Substitutions in a minibinder against a bacterial SCP-2 protein

The target was a bacterial SCP-2 sterol transfer family protein.

Target sequence: MGKYITNIDQLYKGISGMFGSADQVPEVKQKILNTGLVLELHYLNPEGKIVIDASSGEQIKVYTGEWPDSVNPKVKMEMDSDIAHLYWLGKVNFMMATLKKDIRTVGNLGEVLKLVPVLGPLFGLYINFLKNNGMGDLVV

Starting binder sequence: SSEEEREERIEELEEDIEDAIKLHRQLVEELRKNLRKAREKASGGSGGVSEDDIDLIKAIINDIPEVENELARKIAELKEVKAQ

The predicted pose of the binder on its target:
Amino acid sequence: MGKYITNIDQLYKGISGMFGSADQVPEVKQKILNTGLVLELHYLNPEGKIVIDASSGEQIKVYTGEWPDSVNPKVKMEMDSDIAHLYWLGKVNFMMATLKKDIRTVGNLGEVLKLVPVLGPLFGLYINFLKNNGMGDLVV
Amino acid sequence: SSEEEREERIEELEEDIEDAIKLHRQLVEELRKNLRKAREKASGGSGGVSEDDIDLIKAIINDIPEVENELARKIAELKEVKAQ
């Protein structure tokens, strides 16, 4: 159990909501699709999994818990659910988290670095989603 | 014991330093790779250097000093712990 995220469904809803909001902003959506990345996120305390699939060129697909066998992640990351939450609040530097082993990555660093220029607009979308959907007490 | 704690901290710092050196090398390699790609696109005629190419290069450039500063902090701490 985390300090902030005590049920994995909180993180599933928040992250899915963030990407759903990004899907409604064409410039942001296209930048994510341009990465082409299929990313697996393994969360701990509480445990859960999300896959972000930007490889279709048309849709950003978000899977929680399980995903079809045809979806094959190229990069995998592992972190506590609270670290993921704090990251999307804009409170975690990726390189420092990597050095502190708060975020652990398997796969090509060059592929992960493609996401860095895209991530700024998502922080506000995550915060706004939480505030607008009864989860505003998670905005710390 | 305090000597046991000191030795454990030294080992931890040495591992952290090694990890930071490896990450720094990877970032420099990624920067060099992306600068070469941008140079080739700039001389190619079709397409040119994209905003995404530039943003990635800038992101790597910004990350390198962060890792260097952390490396320097860890080295300074290791020196302090060894002097105890």
């Amino acid at each position: 159990m985390g300090k902030y995220i005590t049920n994995i469904d909180q993180l599933y809803k928040g992250i899915s909501g963030m990407f759903g909001s990004a899907d409604q902003v064409p410039e942001v959506k296209q930048k994510i699709l341009n990465t082409g990345l299929v990313l697996e996120l393994h969360y701990l305390n509480p445990e859960g999994k999300i896959v972000i699939d930007a490889s279709s060129g048309e849709q950003i697909k978000v899977y929680t818990g399980e995903w079809p066998d045809s979806v094959n992640p190229k990069v995998k990351m592992e972190m506590d659910s609270d670290i993921a939450h704090l990251y999307w609040l804009g409170k975690v530097n990726f390189m420092m988290a990597t050095l502190k082993k708060d975020i652990r990555t398997v796969g090509n660093l060059g592929e992960v670095l493609k996401l860095v220029p895209v991530l700024g607009p998502l922080f506000g979308l995550y915060i706004n989603f939480l505030k607008n959907n009864g989860m505003g007490d998670l905005v710390v | 014991s305090s000597e046991e704690e000191r030795e454990e901290r030294i080992e931890e710092l040495e591992e952290d330093i090694e990890d930071a050196i490896k990450l720094h090398r990877q970032l420099v390699e990624e920067l060099r790779k992306n600068l070469r790609k941008a140079r080739e696109k700039a001389s190619g005629g079709s397409g040119g250097v994209s905003e995404d190419d530039i943003d990635l290069i800038k992101a790597i450039i910004n990350d390198i000093p962060e890792v260097e500063n952390e490396l320097a902090r860890k080295i300074a701490e290791l020196k302090e712990v060894k002097a105890q």

However plausible they seem, the structures and binding effects that follow were computed, not measured.

Our first mutant was Asp19Phe + Asp55Glu, and its predicted effect on binding was neutral. In the binder's first helix, Asp19 had formed a salt bridge with target Lys101, whereas phenylalanine lay against target Thr98. In the second helix, position 55 lost its faint contact with target Lys31 and Pro117, while Val67 reached target Met95. New packing may have offset the lost charge pair. The starting design remained the parent sequence, meaning the best so far and the basis for the next mutant.

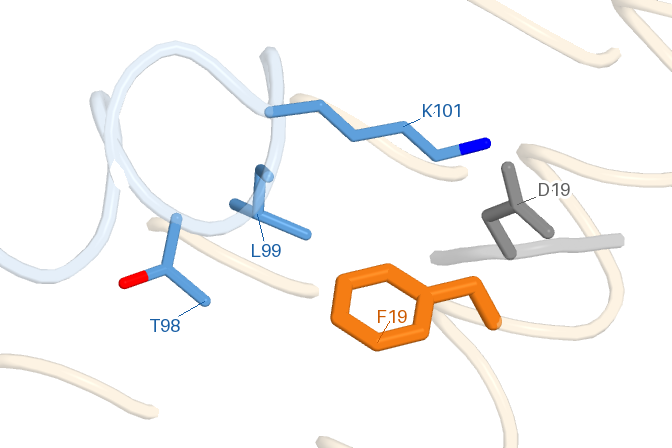
Asp19Phe beside target Thr98, Leu99 and Lys101, with the old side chain gray, the new one orange and the target's residues blue. Dashes in these pictures mark polar contacts in a single prediction; a bond that most other predictions lack is treated as absent in the text.

For Glu30Leu, the computed effect on binding came out unfavorable. Glu30, in the first helix, had rested on target Gly110 and Leu113. Leucine only grazed Leu113, and the binder's Leu56 and Ile60 lost that residue too. Glutamate can pack with its stem while keeping its charged tip in water, and a branched hydrocarbon seemed a poor replacement.

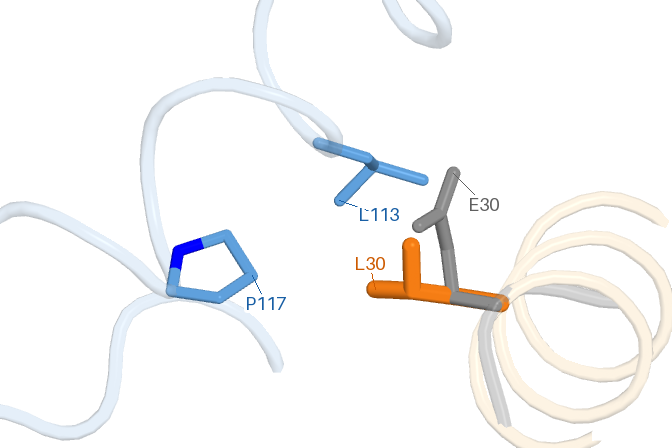
Glu30Leu near target Leu113 and Pro117, with the old binder laid onto the new pose.

The Ala20Ile mutant was predicted to associate with the target about as readily as the parent sequence. Alanine in the first helix had hardly reached target Leu99, and isoleucine settled against it. The binder's Asp19 and Val67 also added packing, on target Lys101 and Met95 respectively. These contacts brought no clear benefit, so we kept alanine.

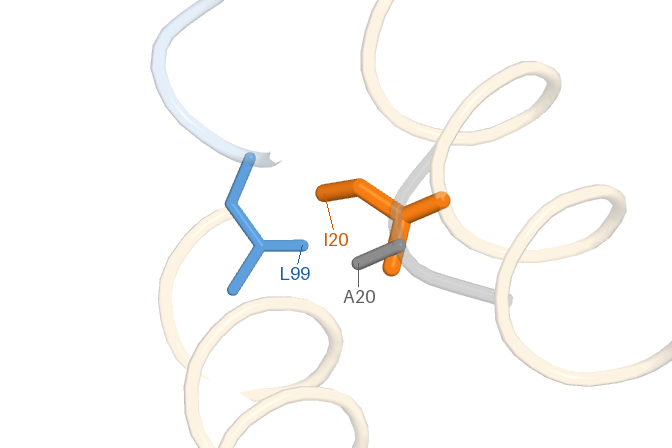
Ala20Ile next to target Leu99.

Asp19Asn + Glu30Met compromised predicted affinity. Uncharged asparagine lost the salt bridge to target Lys101, and methionine held target Leu113 but not Gly110. Leu113 changed partners, leaving the binder's Leu27 and Leu56 for Leu23 and Gln26. Either substitution could have been responsible.

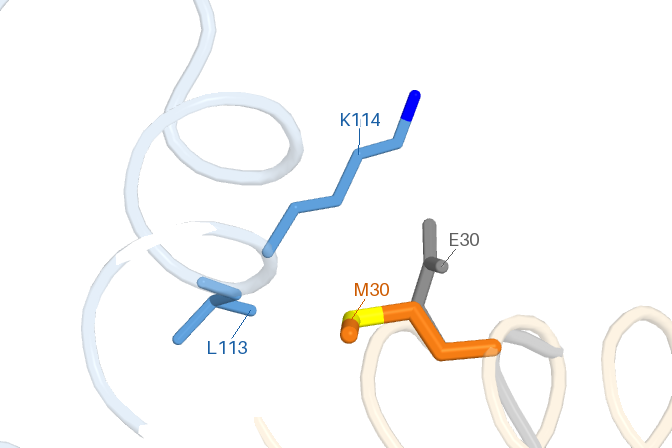
Glu30Met near target Leu113 and Lys114, with the old binder laid onto the new pose.

The modelled effect of Gln26Pro + Glu30Phe on binding was negative. The binder shifted, so that position 26 moved from target Leu109 to Leu113, and position 30 from Gly110 and Leu113 to Lys114 and Pro117. The binder's Leu27 and Leu56 lost Leu113, and its Asp52 came close to the like charge of target Glu27. Proline, which lacks a backbone hydrogen to donate, may also have strained the first helix.

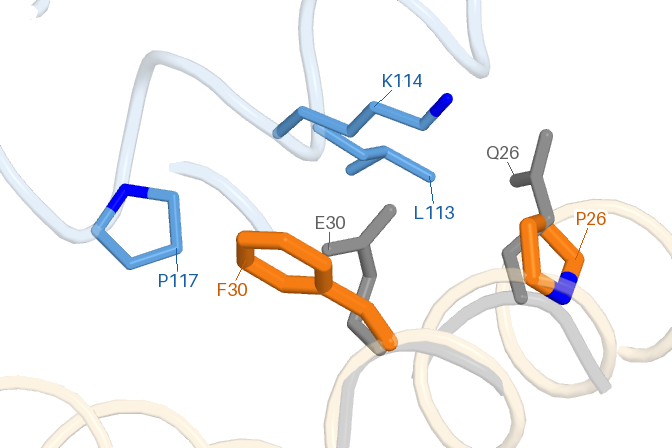
Gln26Pro + Glu30Phe with target Leu113, Lys114 and Pro117, the old binder laid onto the new pose.

For Leu27Met, the predicted effect on binding was unfavorable. Methionine touched target Met95 and Leu113, just as leucine had from the first helix. Across on the second helix, however, Leu56 and Ile60 let go of Leu113, and new contacts, including a hydrogen bond from binder Asp63 to target Asn93, did not compensate. Leucine's shape probably helped seat both helices.

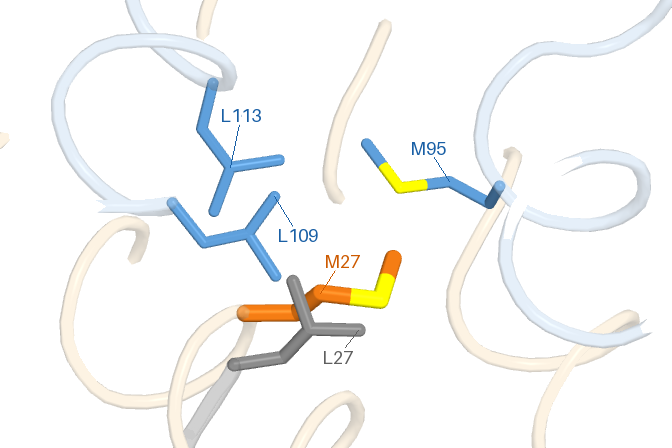
Leu27Met among target Met95, Leu109 and Leu113.

The Gln26Met mutant was expected to associate less readily than the parent sequence. Glutamine had lain on target Leu109, but methionine went to Gly110 and Leu113, and the binder moved. Its Leu27, Glu30 and Leu56 all lost Leu113, with Leu56 sliding toward target Pro117 and Val118. The more hydrophobic side chain seemed to have pulled the interface out of register.

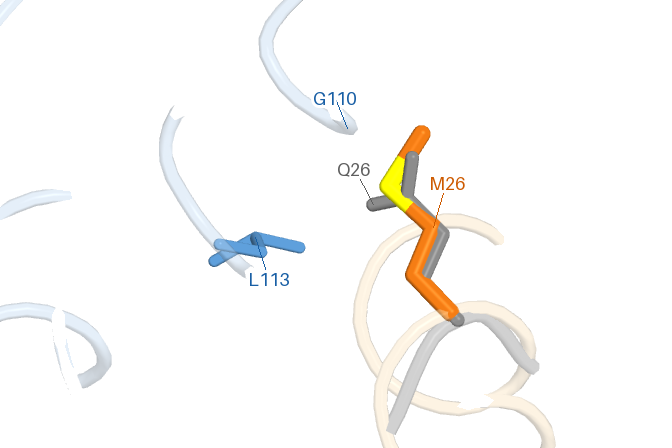
Gln26Met with target Gly110 and Leu113, the old binder laid onto the new pose.

Glu30Gln + Ala59Arg severely compromised predicted affinity. Glu30 had packed on target Gly110 and Leu113, while Ala59, in the second helix, had no stable partner. The mutant gave no reliable bound structure, so contacts could not tell us whether the lost negative charge or the long, positive arginine mattered more.

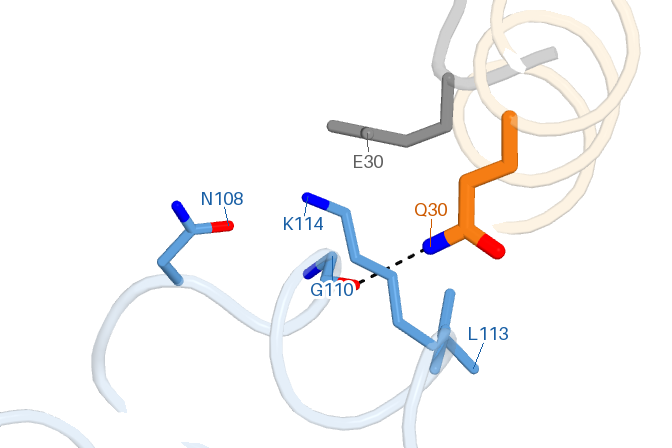
Glu30Gln near target Asn108, Gly110, Leu113 and Lys114.

The computed effect of Ala20Asn on binding was negative. Like alanine, asparagine only brushed target Leu99, but the binder's Glu30, Leu56 and Ile60 all came away from target Leu113, despite some new packing elsewhere. Since isoleucine had been tolerated here, polarity or asparagine's weak preference for helices was a likelier cause than size.

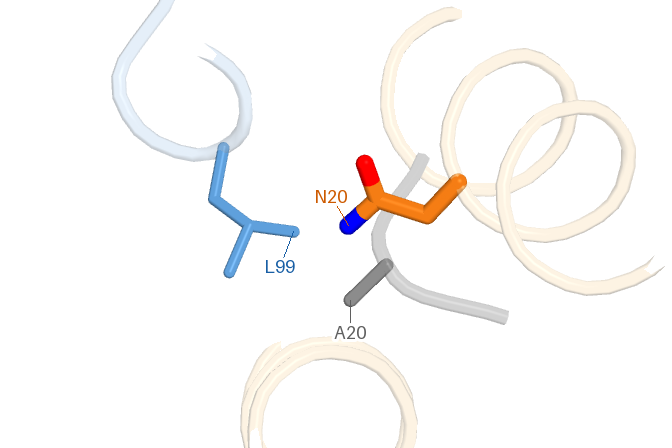
Ala20Asn next to target Leu99.

For Leu27Phe + Arg73Ile, the predicted effect on binding came out strongly unfavorable. Position 73, in the second helix, had no lasting target contact either way. Phenylalanine kept target Met95 and Leu113, but the binder's Leu23 lost Met95, and Leu56 and Ile60 lost Leu113. The resemblance to Leu27Met suggested a tight shape requirement at 27, although Arg73Ile may have contributed.

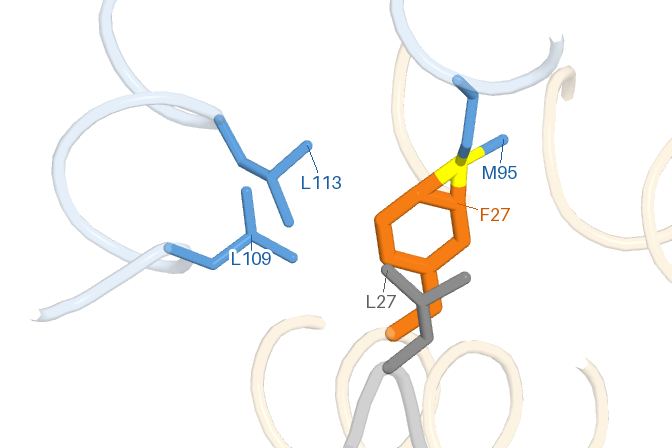
Leu27Phe among target Met95, Leu109 and Leu113.

The Asp63Tyr + Glu66Gln mutant was predicted to associate more readily than the parent sequence. Both positions sat in the second helix. Asp63 had packed on target Met95, and tyrosine extended this to Leu113, plausibly because an aromatic ring suited that hydrophobic surface better than a carboxylate. Glu66 had only skimmed target Met96, whereas glutamine hydrogen bonded to target Asn93. We could not divide the credit, and both substitutions entered the new parent sequence.

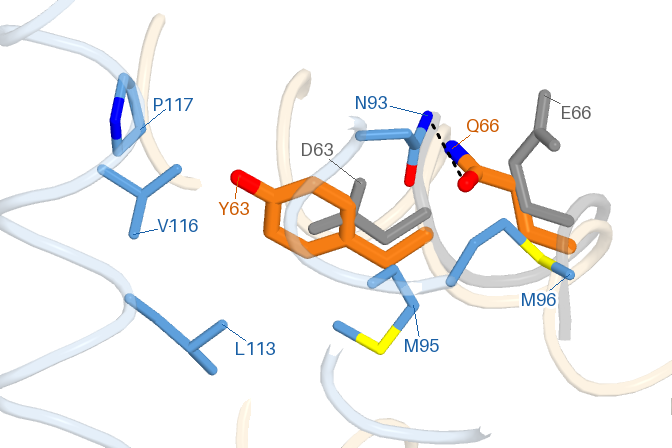
Asp63Tyr + Glu66Gln facing target Asn93, Met95, Met96, Leu113, Val116 and Pro117.

Leu56Phe + Ala59Trp sharply reduced predicted affinity. Phenylalanine kept leucine's contacts with target Leu113 and Lys114 and added Pro117. Alanine had by now been resting on Pro117, and tryptophan spread further, over target Met95, Leu113 and Val116. But the binder's Glu30 and Tyr63 lost Leu113, and Tyr63 took over from Gln66 in hydrogen bonding to target Asn93. The large rings apparently crowded out better contacts.

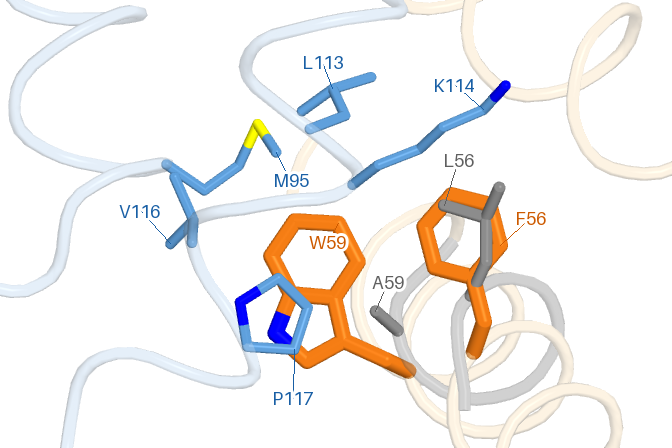
Leu56Phe + Ala59Trp against target Met95, Leu113, Lys114, Val116 and Pro117.

The modelled effect of Glu8Ala on binding was neutral. Neither side chain engaged the target from this early point in the first helix. The binder's Gln26 slipped off target Leu109 at no evident cost, and the parent sequence stayed as it was.

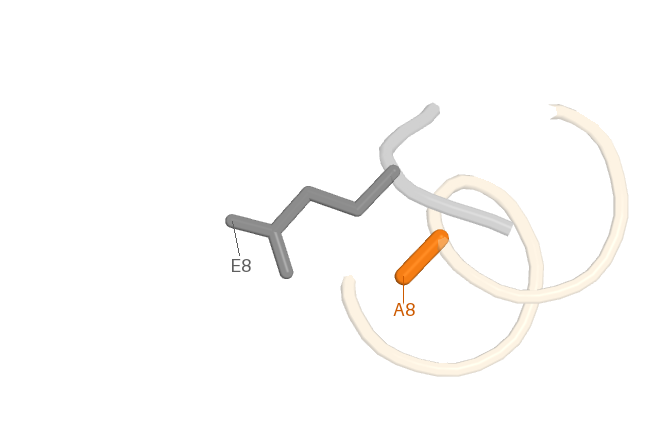
Glu8Ala, with no target residue close enough to draw.

For Leu56Phe + Val67Glu, the computed effect on binding was very unfavorable. In the second helix, Leu56 had packed on target Leu113 and Lys114, and Val67 on Met95 and Leu99. No trustworthy complex emerged. A charge facing those last two hydrophobic residues would likely be costly, but Leu56Phe had also appeared in an earlier poor mutant, so the cause remained open.

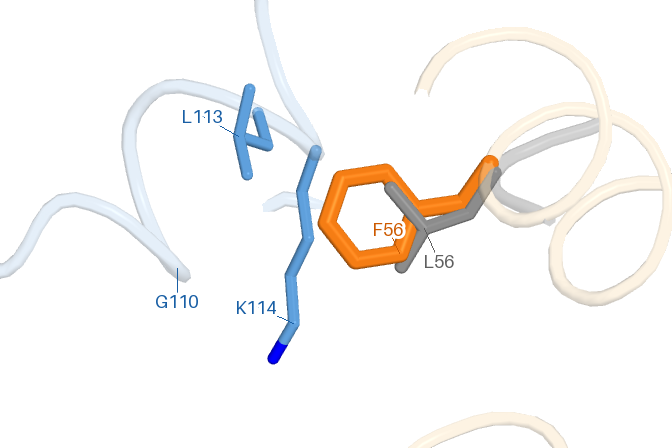
Leu56Phe near target Gly110, Leu113 and Lys114, with the mutant laid onto the earlier design's pose.

The Leu23Ile mutant was expected to associate more readily than the parent sequence. Leucine in the first helix had packed on target Met95 and Leu99, while isoleucine only lightly touched these and Thr98. Lighter contact did not explain the gain, though branching nearer the backbone may have left neighboring side chains more room. Leu23Ile was carried forward into the parent sequence.

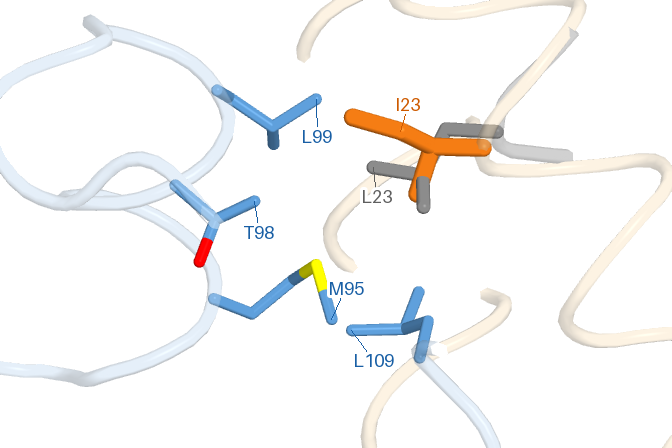
Leu23Ile near target Met95, Thr98, Leu99 and Leu109.

Glu30Lys + Leu56Val greatly compromised predicted affinity. Lysine retained target Gly110 but lost Leu113, the shorter valine held neither Leu113 nor Lys114, and the binder's Gln26 left target Leu109. Both helices thus loosened around Leu113. Placing a positive charge near target Lys114 may have added to the penalty.

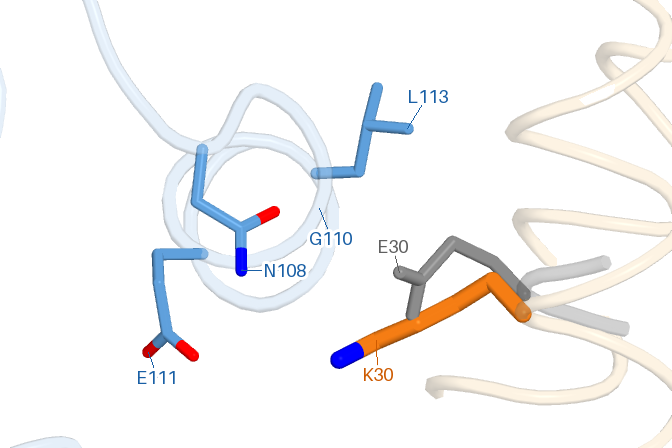
Glu30Lys near target Asn108, Gly110, Glu111 and Leu113.

The predicted effect of Asp19Tyr + Tyr63Lys on binding was strongly negative, and the mutant could not be placed on the target with confidence. It gave up both the salt bridge to target Lys101 and the ring covering target Met95 and Leu113. Because an aromatic residue at 19 had been tolerated in the first mutant, lysine at 63 was the likelier culprit, though it was never tested alone.

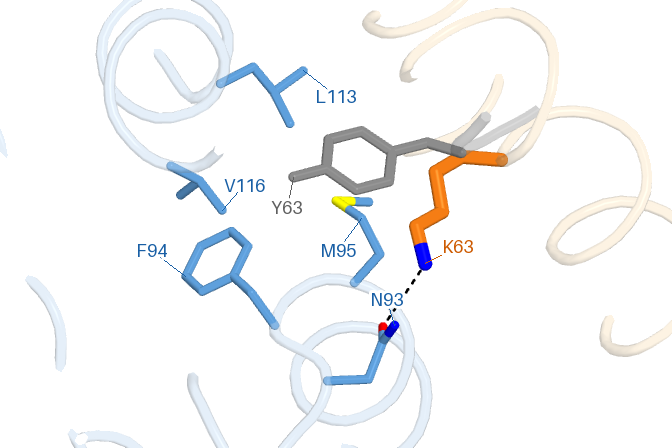
Tyr63Lys near target Asn93, Phe94, Met95, Leu113 and Val116.

For Gln26Lys + Gln66His, the modelled effect on binding came out highly unfavorable. Gln26 had lain on target Leu109, and Gln66 had hydrogen bonded to target Asn93 while packing on Met95. A charged lysine or a rigid histidine ring might not reproduce those roles, but without a dependable bound structure this remained conjecture.

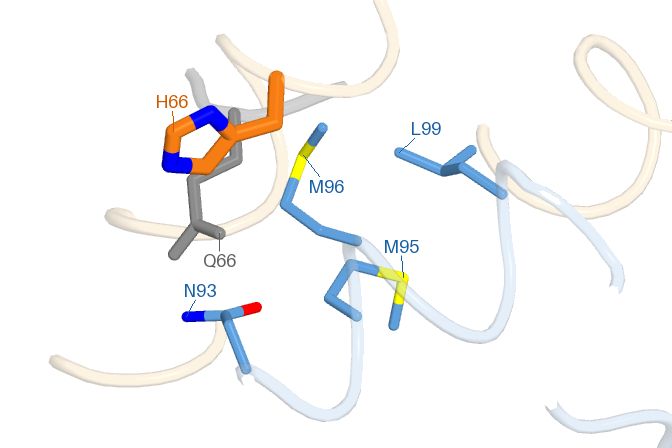
Gln66His near target Asn93, Met95, Met96 and Leu99.

Arg39Lys left predicted affinity essentially unchanged. It exchanged one positive side chain for another in the first helix, and neither made sustained contact with the target. We did not keep it.

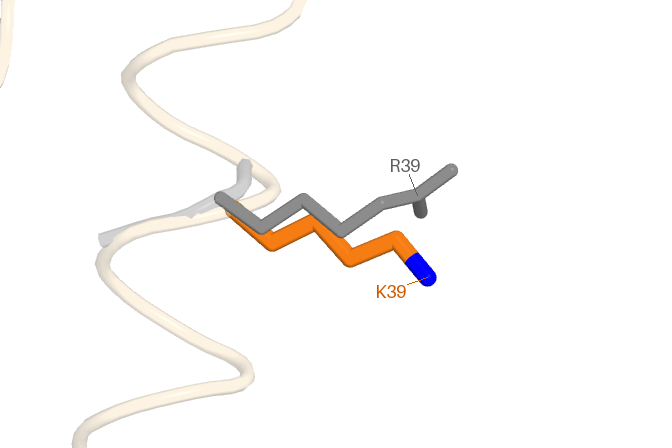
Arg39Lys, with no target residue close enough to draw.

The best design overall therefore carried Leu23Ile + Asp63Tyr + Glu66Gln. It was predicted to bind far better than the starting design, with a confidently modelled interface.

Final binder sequence: SSEEEREERIEELEEDIEDAIKIHRQLVEELRKNLRKAREKASGGSGGVSEDDIDLIKAIINYIPQVENELARKIAELKEVKAQ

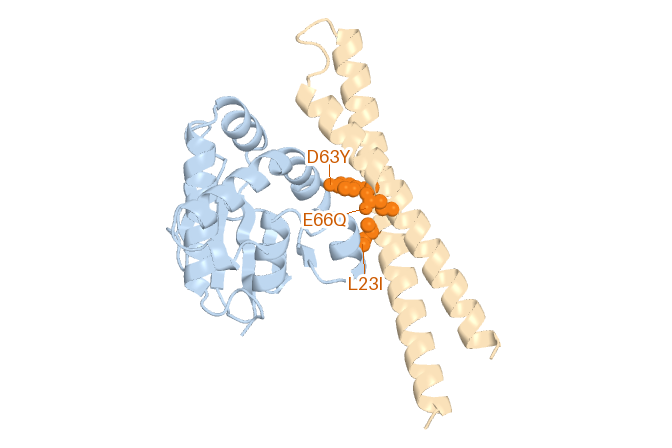
The whole final complex, with the target pale blue, the binder pale orange and the side chains that differ from the start as orange spheres.

Taken together, the predictions favored a binder whose two helices fitted closely around target Met95 and Leu113. The first helix supplied Leu27 to both residues and Glu30 to Gly110 and Leu113, with Gln26 on Leu109 and a lightly touching isoleucine at 23. The second supplied Leu56 to Leu113 and Lys114, a small Ala59 to Pro117, and a hydrophobic Val67 to Met95 and Leu99, which Glu70 also touched. An aromatic Tyr63 spanning Met95 and Leu113 was favored together with the amide of Gln66 at target Asn93.

Around this core, acidic binder residues met target lysines. Asp16 and Asp19 paired with Lys101, while Glu51, Asp52 and Asp55 paired with Lys31, and Asp52 also hydrogen bonded to target Asn34. The value of these pairs was never isolated, and one mutant lost the Asp19 bridge without predicted harm. Binder positions 8 and 39 tolerated the substitutions tried, and position 20 accepted alanine or isoleucine.

The predictions argued against asparagine at binder position 20 and against replacing Gln26, Leu27 or Glu30, even with something more hydrophobic. On the evidence of double mutants only, they also disfavored resizing Leu56, enlarging Ala59, or introducing lysine at 63, histidine at 66 or glutamate at 67. Above all, they favored preserving the packing around target Leu113, since new contacts repeatedly failed to make up for disturbing it.